# Shaping a nanobody against a bacterial toxin 50 domain

Our starting design is a nanobody of 117 residues, and the prediction cannot say with confidence where it sits on its target. That target is a bacterial toxin 50 domain-containing protein from Peptoniphilaceae, possibly just one domain of it.

The target sequence: MPKSLSAFQKLKYENIEEYEKLKDHVFIQNNFNKGIWKDKVNFDKQKRHMQSTAGENKSYFYDDIDIEKLYNDYKMTGRIEKDRKGNRKSTEKITLNEKKELGIDFYTNRSINAITIHYGKTGVHLVPTFFDTGE

The starting nanobody: QLQLVESGGGLVQAGGSMRLSCAASGSIVTSRMGWHRQAPGKQRELVAAISFNGINYDDSVKGRFTISRDNTKNTVYLQMNSLKVEDTAVYYCARAPNPFSTNFHYWGQGTQVTVSS

Co-folded model of the target and the binder:
Amino acid sequence: MPKSLSAFQKLKYENIEEYEKLKDHVFIQNNFNKGIWKDKVNFDKQKRHMQSTAGENKSYFYDDIDIEKLYNDYKMTGRIEKDRKGNRKSTEKITLNEKKELGIDFYTNRSINAITIHYGKTGVHLVPTFFDTGE
Amino acid sequence: QLQLVESGGGLVQAGGSMRLSCAASGSIVTSRMGWHRQAPGKQRELVAAISFNGINYDDSVKGRFTISRDNTKNTVYLQMNSLKVEDTAVYYCARAPNPFSTNFHYWGQGTQVTVSS
């Protein structure tokens, strides 16, 4: 392989899955750099997913969870969702591989095992989710 | 979970050299890795950081310290030359989860570097 290939391009040959994941993270960073997305939690939107302020029939994070820390710890560790045409959307799915008591999924009444980060112009918000790991 | 194990610290005379190693239990290819140090009575400070996007150094160590990595061994190195008594500290290896994060999540146990005059 070419000796001058960048570390990013070299990853493509060595681990395609990590390469594609990193492309998603570069996409997120580029949207921050261009000012298209704001790299800060929008608490007006976030409150709809917090224990004390979520509406009825909603999944939520427990009120004692430090959402800003959770965001900064997990942003750019998952995969950006794509539409049917293959274009990147503004949501990042992150599977939680560790046992953590972060919140409750309404539909299953189980502790969440994933989060989705919604990126946007006015800031981000985190949505608690549960994925069935059997499928 | 990623574990970080530092080695290579010890006692060295001023003007001398020492190389620190940090072995990670998993891949560091997409990580931002850093060396931090904490001297007695002082706050922990970033010394050097590396990702595939680049390298940065604290001004106090530029030209004397070199951070590098070996992705096949999942190891990060800190080559310290022209050591000064002021470099005496516990040195910590740390990992951020992506190359754009400034927040280090994972920390090693630290290794003592003592520079005697």

Every structure and every verdict on binding here is computed, not measured. Residues are numbered sequentially along each chain, without an antibody scheme. Each candidate edits the best nanobody so far, which we call the current lead.

## 1. Position 100

We begin in CDR3, changing phenylalanine 100 to leucine. With the start's placement uncertain, the ring has no known partners.

Predicted affinity decreases, so we keep the start. This candidate has no reliable placement either, leaving no contacts to explain the loss.

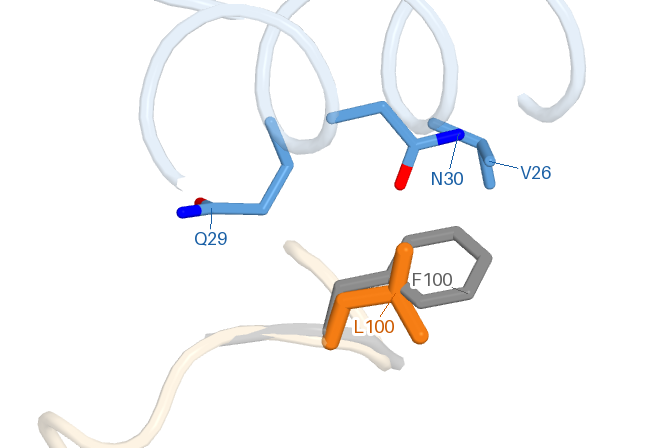
Phenylalanine 100 (gray) to leucine (orange), with the old binder overlaid on the new pose and target Val26, Gln29 and Asn30 in blue. Dashes in these pictures mark polar contacts in a single prediction; a bond that most other predictions lack is treated as absent in the text.

## 2. Positions 29, 96, 97 and 100

Next come valine 29 to isoleucine in CDR1 and, in CDR3, alanine 96 to glycine, proline 97 to arginine and phenylalanine 100 to leucine. What the old residues touch is unknown.

The combination ranks worse and is dropped. Its pose remains uncertain, and although leucine alone already lowers the ranking, we cannot separate the other effects.

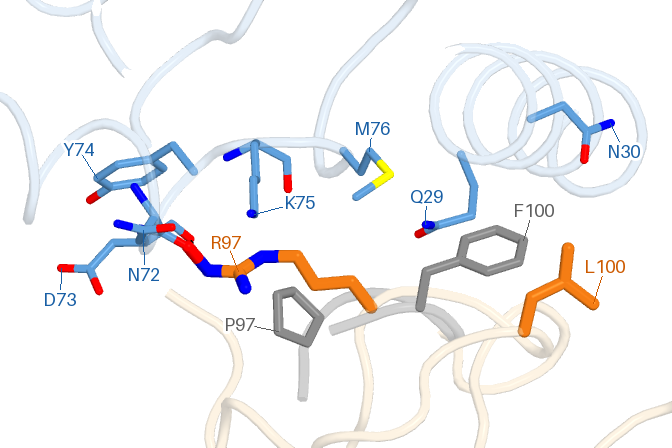
Proline 97 to arginine and phenylalanine 100 to leucine, with target Gln29, Asp73 and Met76.

## 3. Positions 29, 52, 99 and 100

Now take valine 29 to aspartate, phenylalanine 52 to proline in CDR2, proline 99 to leucine and phenylalanine 100 to arginine, again without contacts to guide us.

Together these are expected to hurt, and the start stays. No convincing pose emerges, so blaming the lost aromatic rings would be a guess.

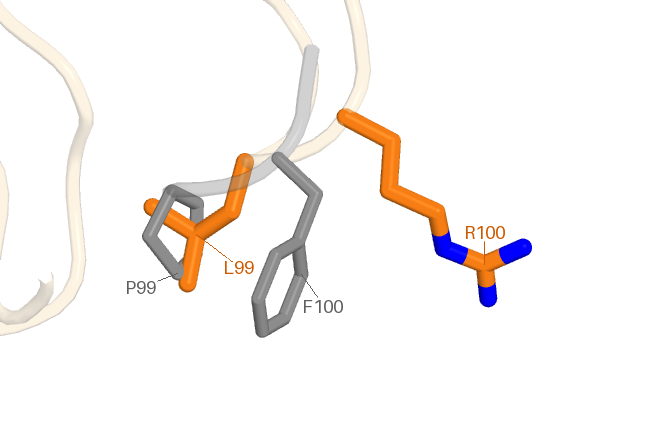
Phenylalanine 100 to arginine and proline 99 to leucine, with the old binder overlaid on the new pose.

## 4. Position 29

What about valine 29 to isoleucine alone? This adds a carbon to a branched side chain whose partners we cannot assign.

The ranking is essentially unchanged, and we keep valine. The nanobody still has no clear place on the target.

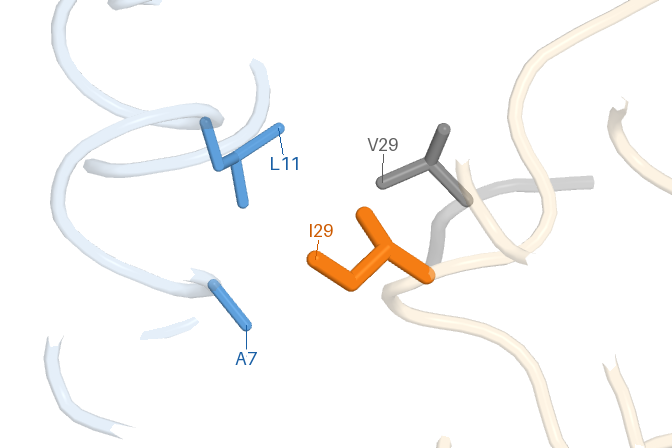
Valine 29 to isoleucine, with target Ala7 and Leu11.

## 5. Positions 30 and 105

This candidate pairs threonine 30 to serine in CDR1 with histidine 105 to serine in CDR3. Neither old residue has dependable contacts.

Predicted affinity increases greatly, making this the current lead, and we now have a confident pose. Ser30 hydrogen-bonds to target Glu18 and rests against Leu22 on the same helix, while Ser105 makes no lasting contact. Serine keeps threonine's hydroxyl without its methyl, which may suit a tight space, but neither edit can claim the gain alone.

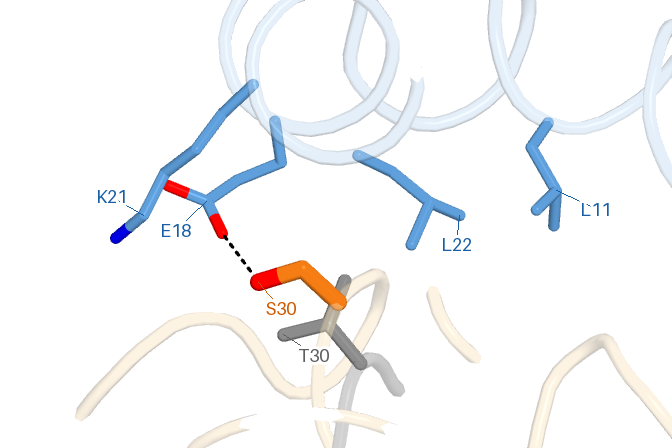
Threonine 30 to serine, with target Leu11, Glu18, Lys21 and Leu22.

## 6. Positions 52 and 99

Here we change phenylalanine 52 to asparagine and proline 99 to leucine. Phe52 lies against target Phe8 and Leu22, and Pro99 also meets that leucine.

The candidate ranks far worse, and we discard it. Its pose becomes uncertain. Asparagine probably covers the hydrophobic patch poorly, and removing proline may loosen CDR3; either could be responsible.

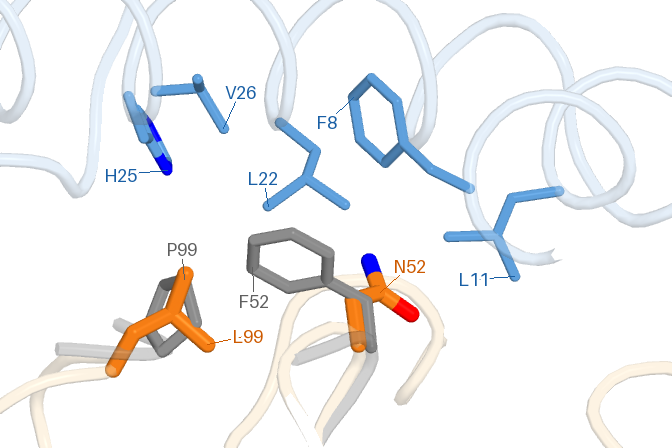
Phenylalanine 52 to asparagine and proline 99 to leucine, overlaid on the earlier pose, with target Phe8, Leu22 and His25.

## 7. Position 97

Consider proline 97 to arginine by itself. This CDR3 proline touches Thr77 in a target loop.

The edit is expected to help, and it joins the current lead. Arg97 now lies against target Asp73. A long, positive side chain plausibly suits that acidic neighbor, although the modelled contact is packing, with no salt bridge established.

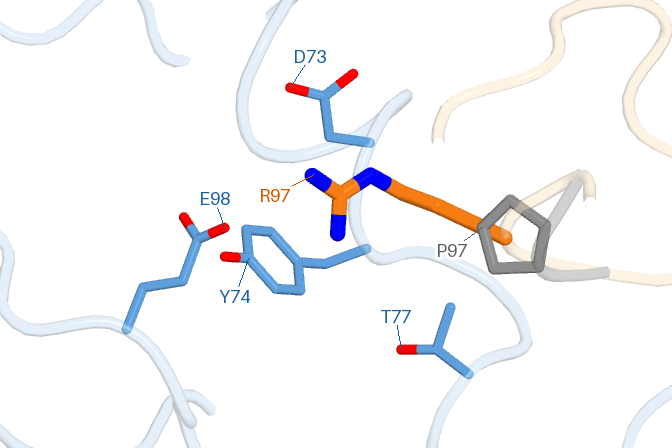
Proline 97 to arginine, with target Asp73, Tyr74, Thr77 and Glu98.

## 8. Positions 27 and 53

We turn to serine 27 to asparagine in CDR1 and asparagine 53 to serine in CDR2. Ser27 touches target Glu18, while Asn53 has no consistent partner.

Predicted affinity decreases sharply, so neither edit stays. Asn27 only grazes target Asn15 and Glu18. Binder Val29 loses target Glu18, and framework residues Asn71 and Thr72 lose their packing against target Glu14. Arg97 gains a hydrogen bond to the target's Asp73 backbone, but the loosening around CDR1 seems to outweigh it.

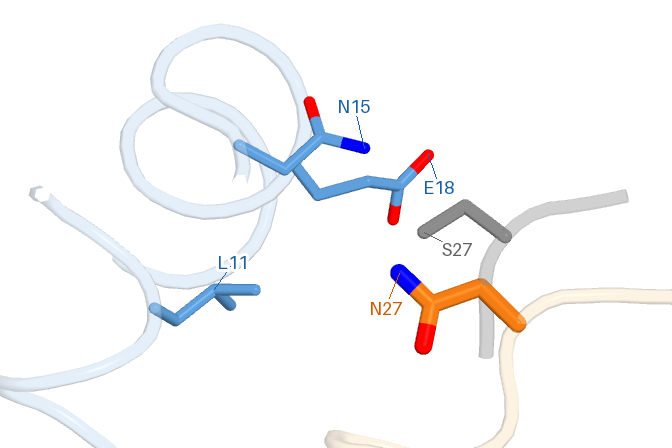
Serine 27 to asparagine, with target Leu11, Asn15 and Glu18.

## 9. Position 98

Our next edit is asparagine 98 to leucine. In CDR3, Asn98 hydrogen-bonds to the backbone of target Lys75 and nestles against neighboring Met76.

This ranks far worse, and asparagine stays. The candidate can no longer be placed reliably. Leucine is similar in size but its side chain cannot hydrogen-bond, suggesting that the polar link to this target loop matters.

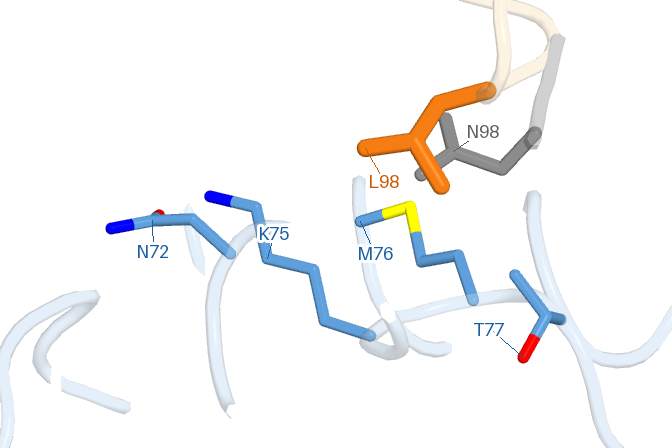
Asparagine 98 to leucine, with target Asn72, Lys75, Met76 and Thr77.

## 10. Position 52

Back in CDR2, we change phenylalanine 52 to methionine. The ring currently covers target Phe8, Leu22 and Val26.

The swap is expected to hurt badly, so the current lead stands. Confidence in the pose disappears. Since methionine is also hydrophobic, this helical patch probably needs the breadth and rigidity of a ring.

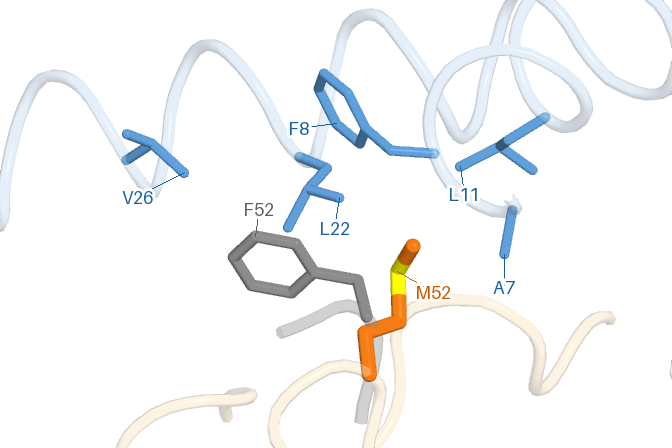
Phenylalanine 52 to methionine, with target Phe8, Leu11, Leu22 and Val26.

## 11. Positions 30, 56, 96 and 105

This candidate combines serine 30 to threonine, asparagine 56 to aspartate, alanine 96 to glycine and serine 105 to histidine. Of the old residues, only Ser30 steadily engages the target, at Glu18 and Leu22.

It ranks far worse and is set aside. Thr30 still meets target Leu22 but lacks the hydrogen bond to Glu18, and His105 just brushes target Asp73. The pose shifts: CDR3 gains hydrogen bonds to the target backbone at Asp73 and Met76, while binder Ser27 and Val29 leave target Glu18 and binder Asn71 loses its bond to target Glu14. This fits a preference for the serines of candidate 5, without isolating either.

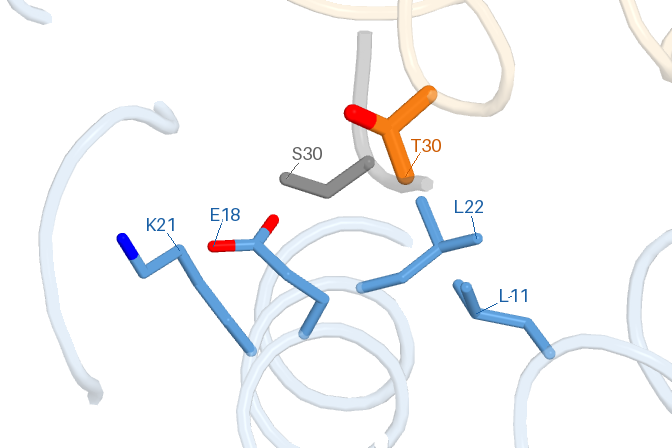
Serine 30 to threonine, with target Leu11, Glu18, Lys21 and Leu22.

## 12. Position 100

Now we try phenylalanine 100 to arginine. This CDR3 ring sits against target His25, Val26, Gln29 and Met76.

We see a large decrease in predicted affinity and keep phenylalanine. No trustworthy pose remains. A flexible, charged side chain is probably a poor substitute for a ring lying between the target's helix and loop.

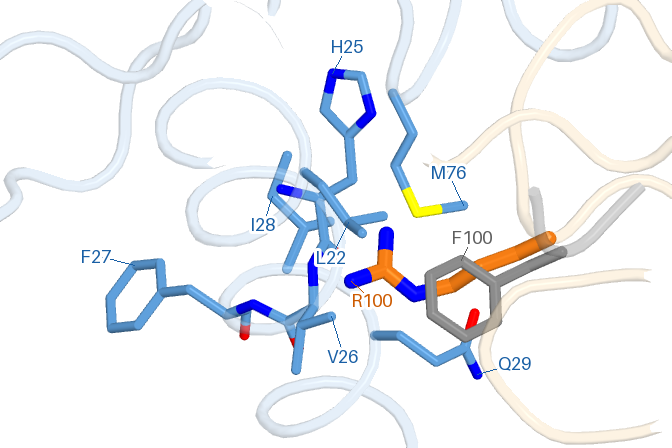
Phenylalanine 100 to arginine, overlaid on the earlier pose, with target His25, Val26, Gln29 and Met76.

## 13. Positions 29, 31, 54 and 97

These edits span the CDRs: valine 29 to isoleucine, serine 31 to asparagine, glycine 54 to aspartate and arginine 97 to phenylalanine. Val29 touches target Leu11 and Glu18, Arg97 touches target Asp73, and the others have no regular partners.

The candidate ranks better and becomes the current lead with all its edits. Ile29 lies along target Glu14, Asn15 and Glu18, and Phe97 meets target Thr77. Asn31 and Asp54 make no persistent contact, and binder Thr72 loses target Glu14. Isoleucine may fit this surface better, but it made no clear difference in the starting design, and the credit belongs to the group.

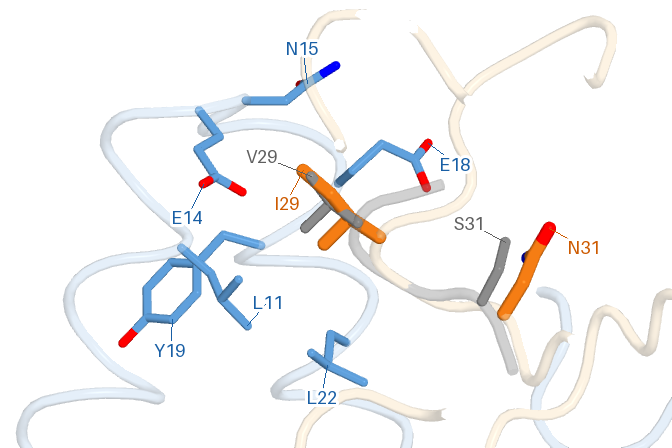
Valine 29 to isoleucine and serine 31 to asparagine, with target Leu11, Glu14, Asn15 and Glu18.

## 14. Position 30

Take serine 30 to leucine. The serine still hydrogen-bonds to target Glu18 and touches target Leu22.

Predicted affinity decreases steeply, so serine remains. The pose is now doubtful. Leucine adds bulk and removes the hydroxyl; alongside the threonine candidates, this suggests a site suited to something both small and polar.

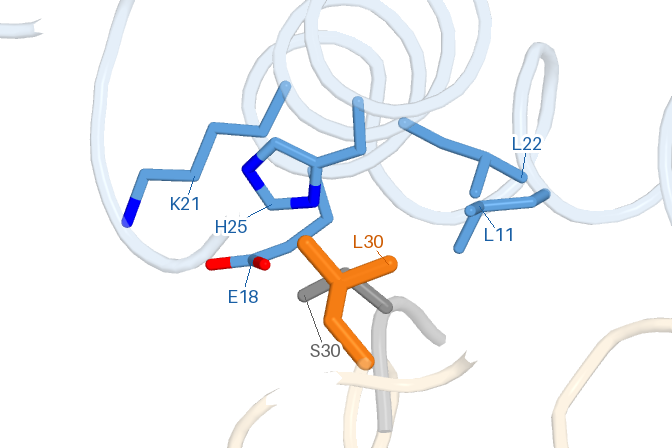
Serine 30 to leucine, with target Glu18, Lys21, Leu22 and His25.

## 15. Position 53

In CDR2 we change asparagine 53 to leucine. In the current lead, Asn53 touches Met1 at the start of the target chain.

Leucine ranks far worse and is not kept. The nanobody loses its well-defined placement, which that peripheral contact hardly explains. Asparagine may instead support the shape of the loop carrying Phe52.

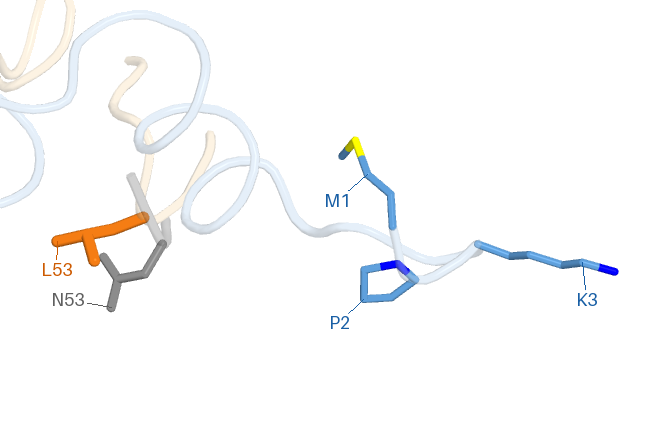
Asparagine 53 to leucine, with target Met1, Pro2 and Lys3.

## 16. Positions 30, 53, 97 and 100

Here we combine serine 30 to asparagine, asparagine 53 to tyrosine, phenylalanine 97 to glutamate and phenylalanine 100 to tryptophan. On the target, the old residues touch, respectively, Glu18 and Leu22; Met1; Thr77; and His25, Val26 and Gln29.

The set is expected to hurt greatly, and the current lead holds. There is no dependable pose to inspect. Larger side chains may crowd the interface, or glutamate may repel target Asp73, but we cannot single out a cause.

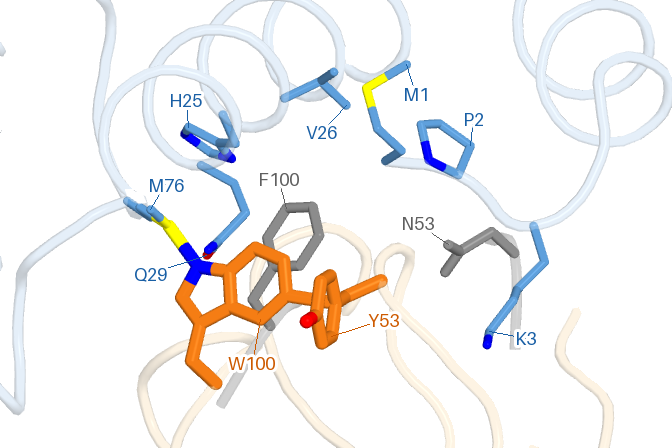
Phenylalanine 100 to tryptophan and asparagine 53 to tyrosine, with target Met1, His25, Val26 and Gln29.

## 17. Position 97

This candidate changes phenylalanine 97 to arginine. The ring currently rests against target Thr77.

Predicted affinity increases, and we carry the edit forward. Arg97 meets target Asp73 again, and framework Thr72 regains target Glu14. Arginine has now outranked both proline and phenylalanine in single edits, supporting the idea that positive charge suits this spot. It also implies that candidate 13 owes its gain to its other edits, taken together.

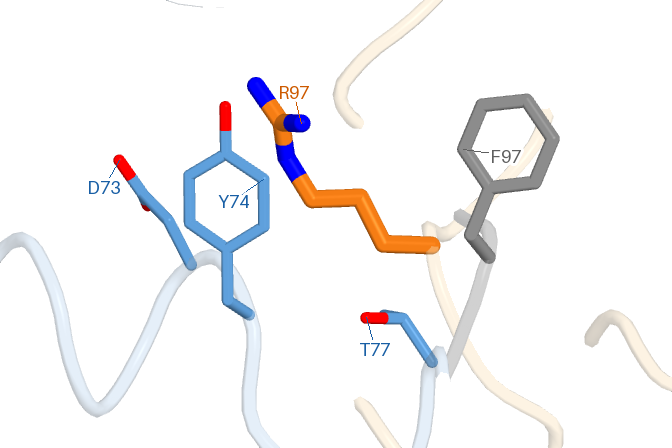
Phenylalanine 97 to arginine, with target Asp73, Tyr74 and Thr77.

## What this target wants from a binder

Candidate 17 is the best design overall, ranking far better than the start and with a confidently predicted interface. It differs from the start by carrying Ile29, Ser30, Asn31, Asp54, Arg97 and Ser105.

Its sequence: QLQLVESGGGLVQAGGSMRLSCAASGSIISNRMGWHRQAPGKQRELVAAISFNDINYDDSVKGRFTISRDNTKNTVYLQMNSLKVEDTAVYYCARARNPFSTNFSYWGQGTQVTVSS

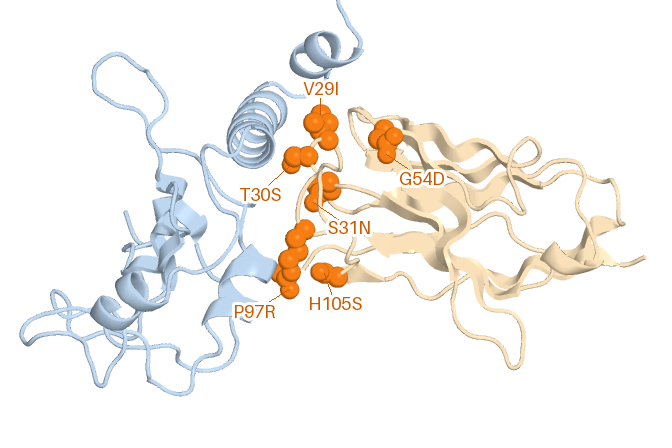
The whole final complex, with the target pale blue, the binder pale orange and side chains that differ from the start as orange spheres.

The predictions favor aromatic rings against the target's helices. Binder Phe52 covers target Phe8, Leu22 and Val26, while binder Phe100 meets target His25, Val26, Gln29 and Met76. Beside it, Pro99 rests on target Leu22 and His25.

Around that core, they favor well-fitted polar residues. In CDR1, small Ser30 hydrogen-bonds to target Glu18, which binder Ser27 and Ile29 also touch, and framework Asn71 and Thr72 engage target Glu14. In CDR3, Asn98 bonds to the target's Lys75 backbone and Arg97 lies against target Asp73. Asparagine is also preferred at binder position 53, though the contacts do not say why. The separate contributions of Ile29, Asn31, Asp54 and Ser105 remain unresolved.

As for what to avoid, the predictions disfavor methionine at binder position 52, leucine or arginine at 100, and leucine at 30, 53 or 98. They favor keeping rings where the target is hydrophobic, and compact hydrogen-bonding side chains where it offers a polar partner.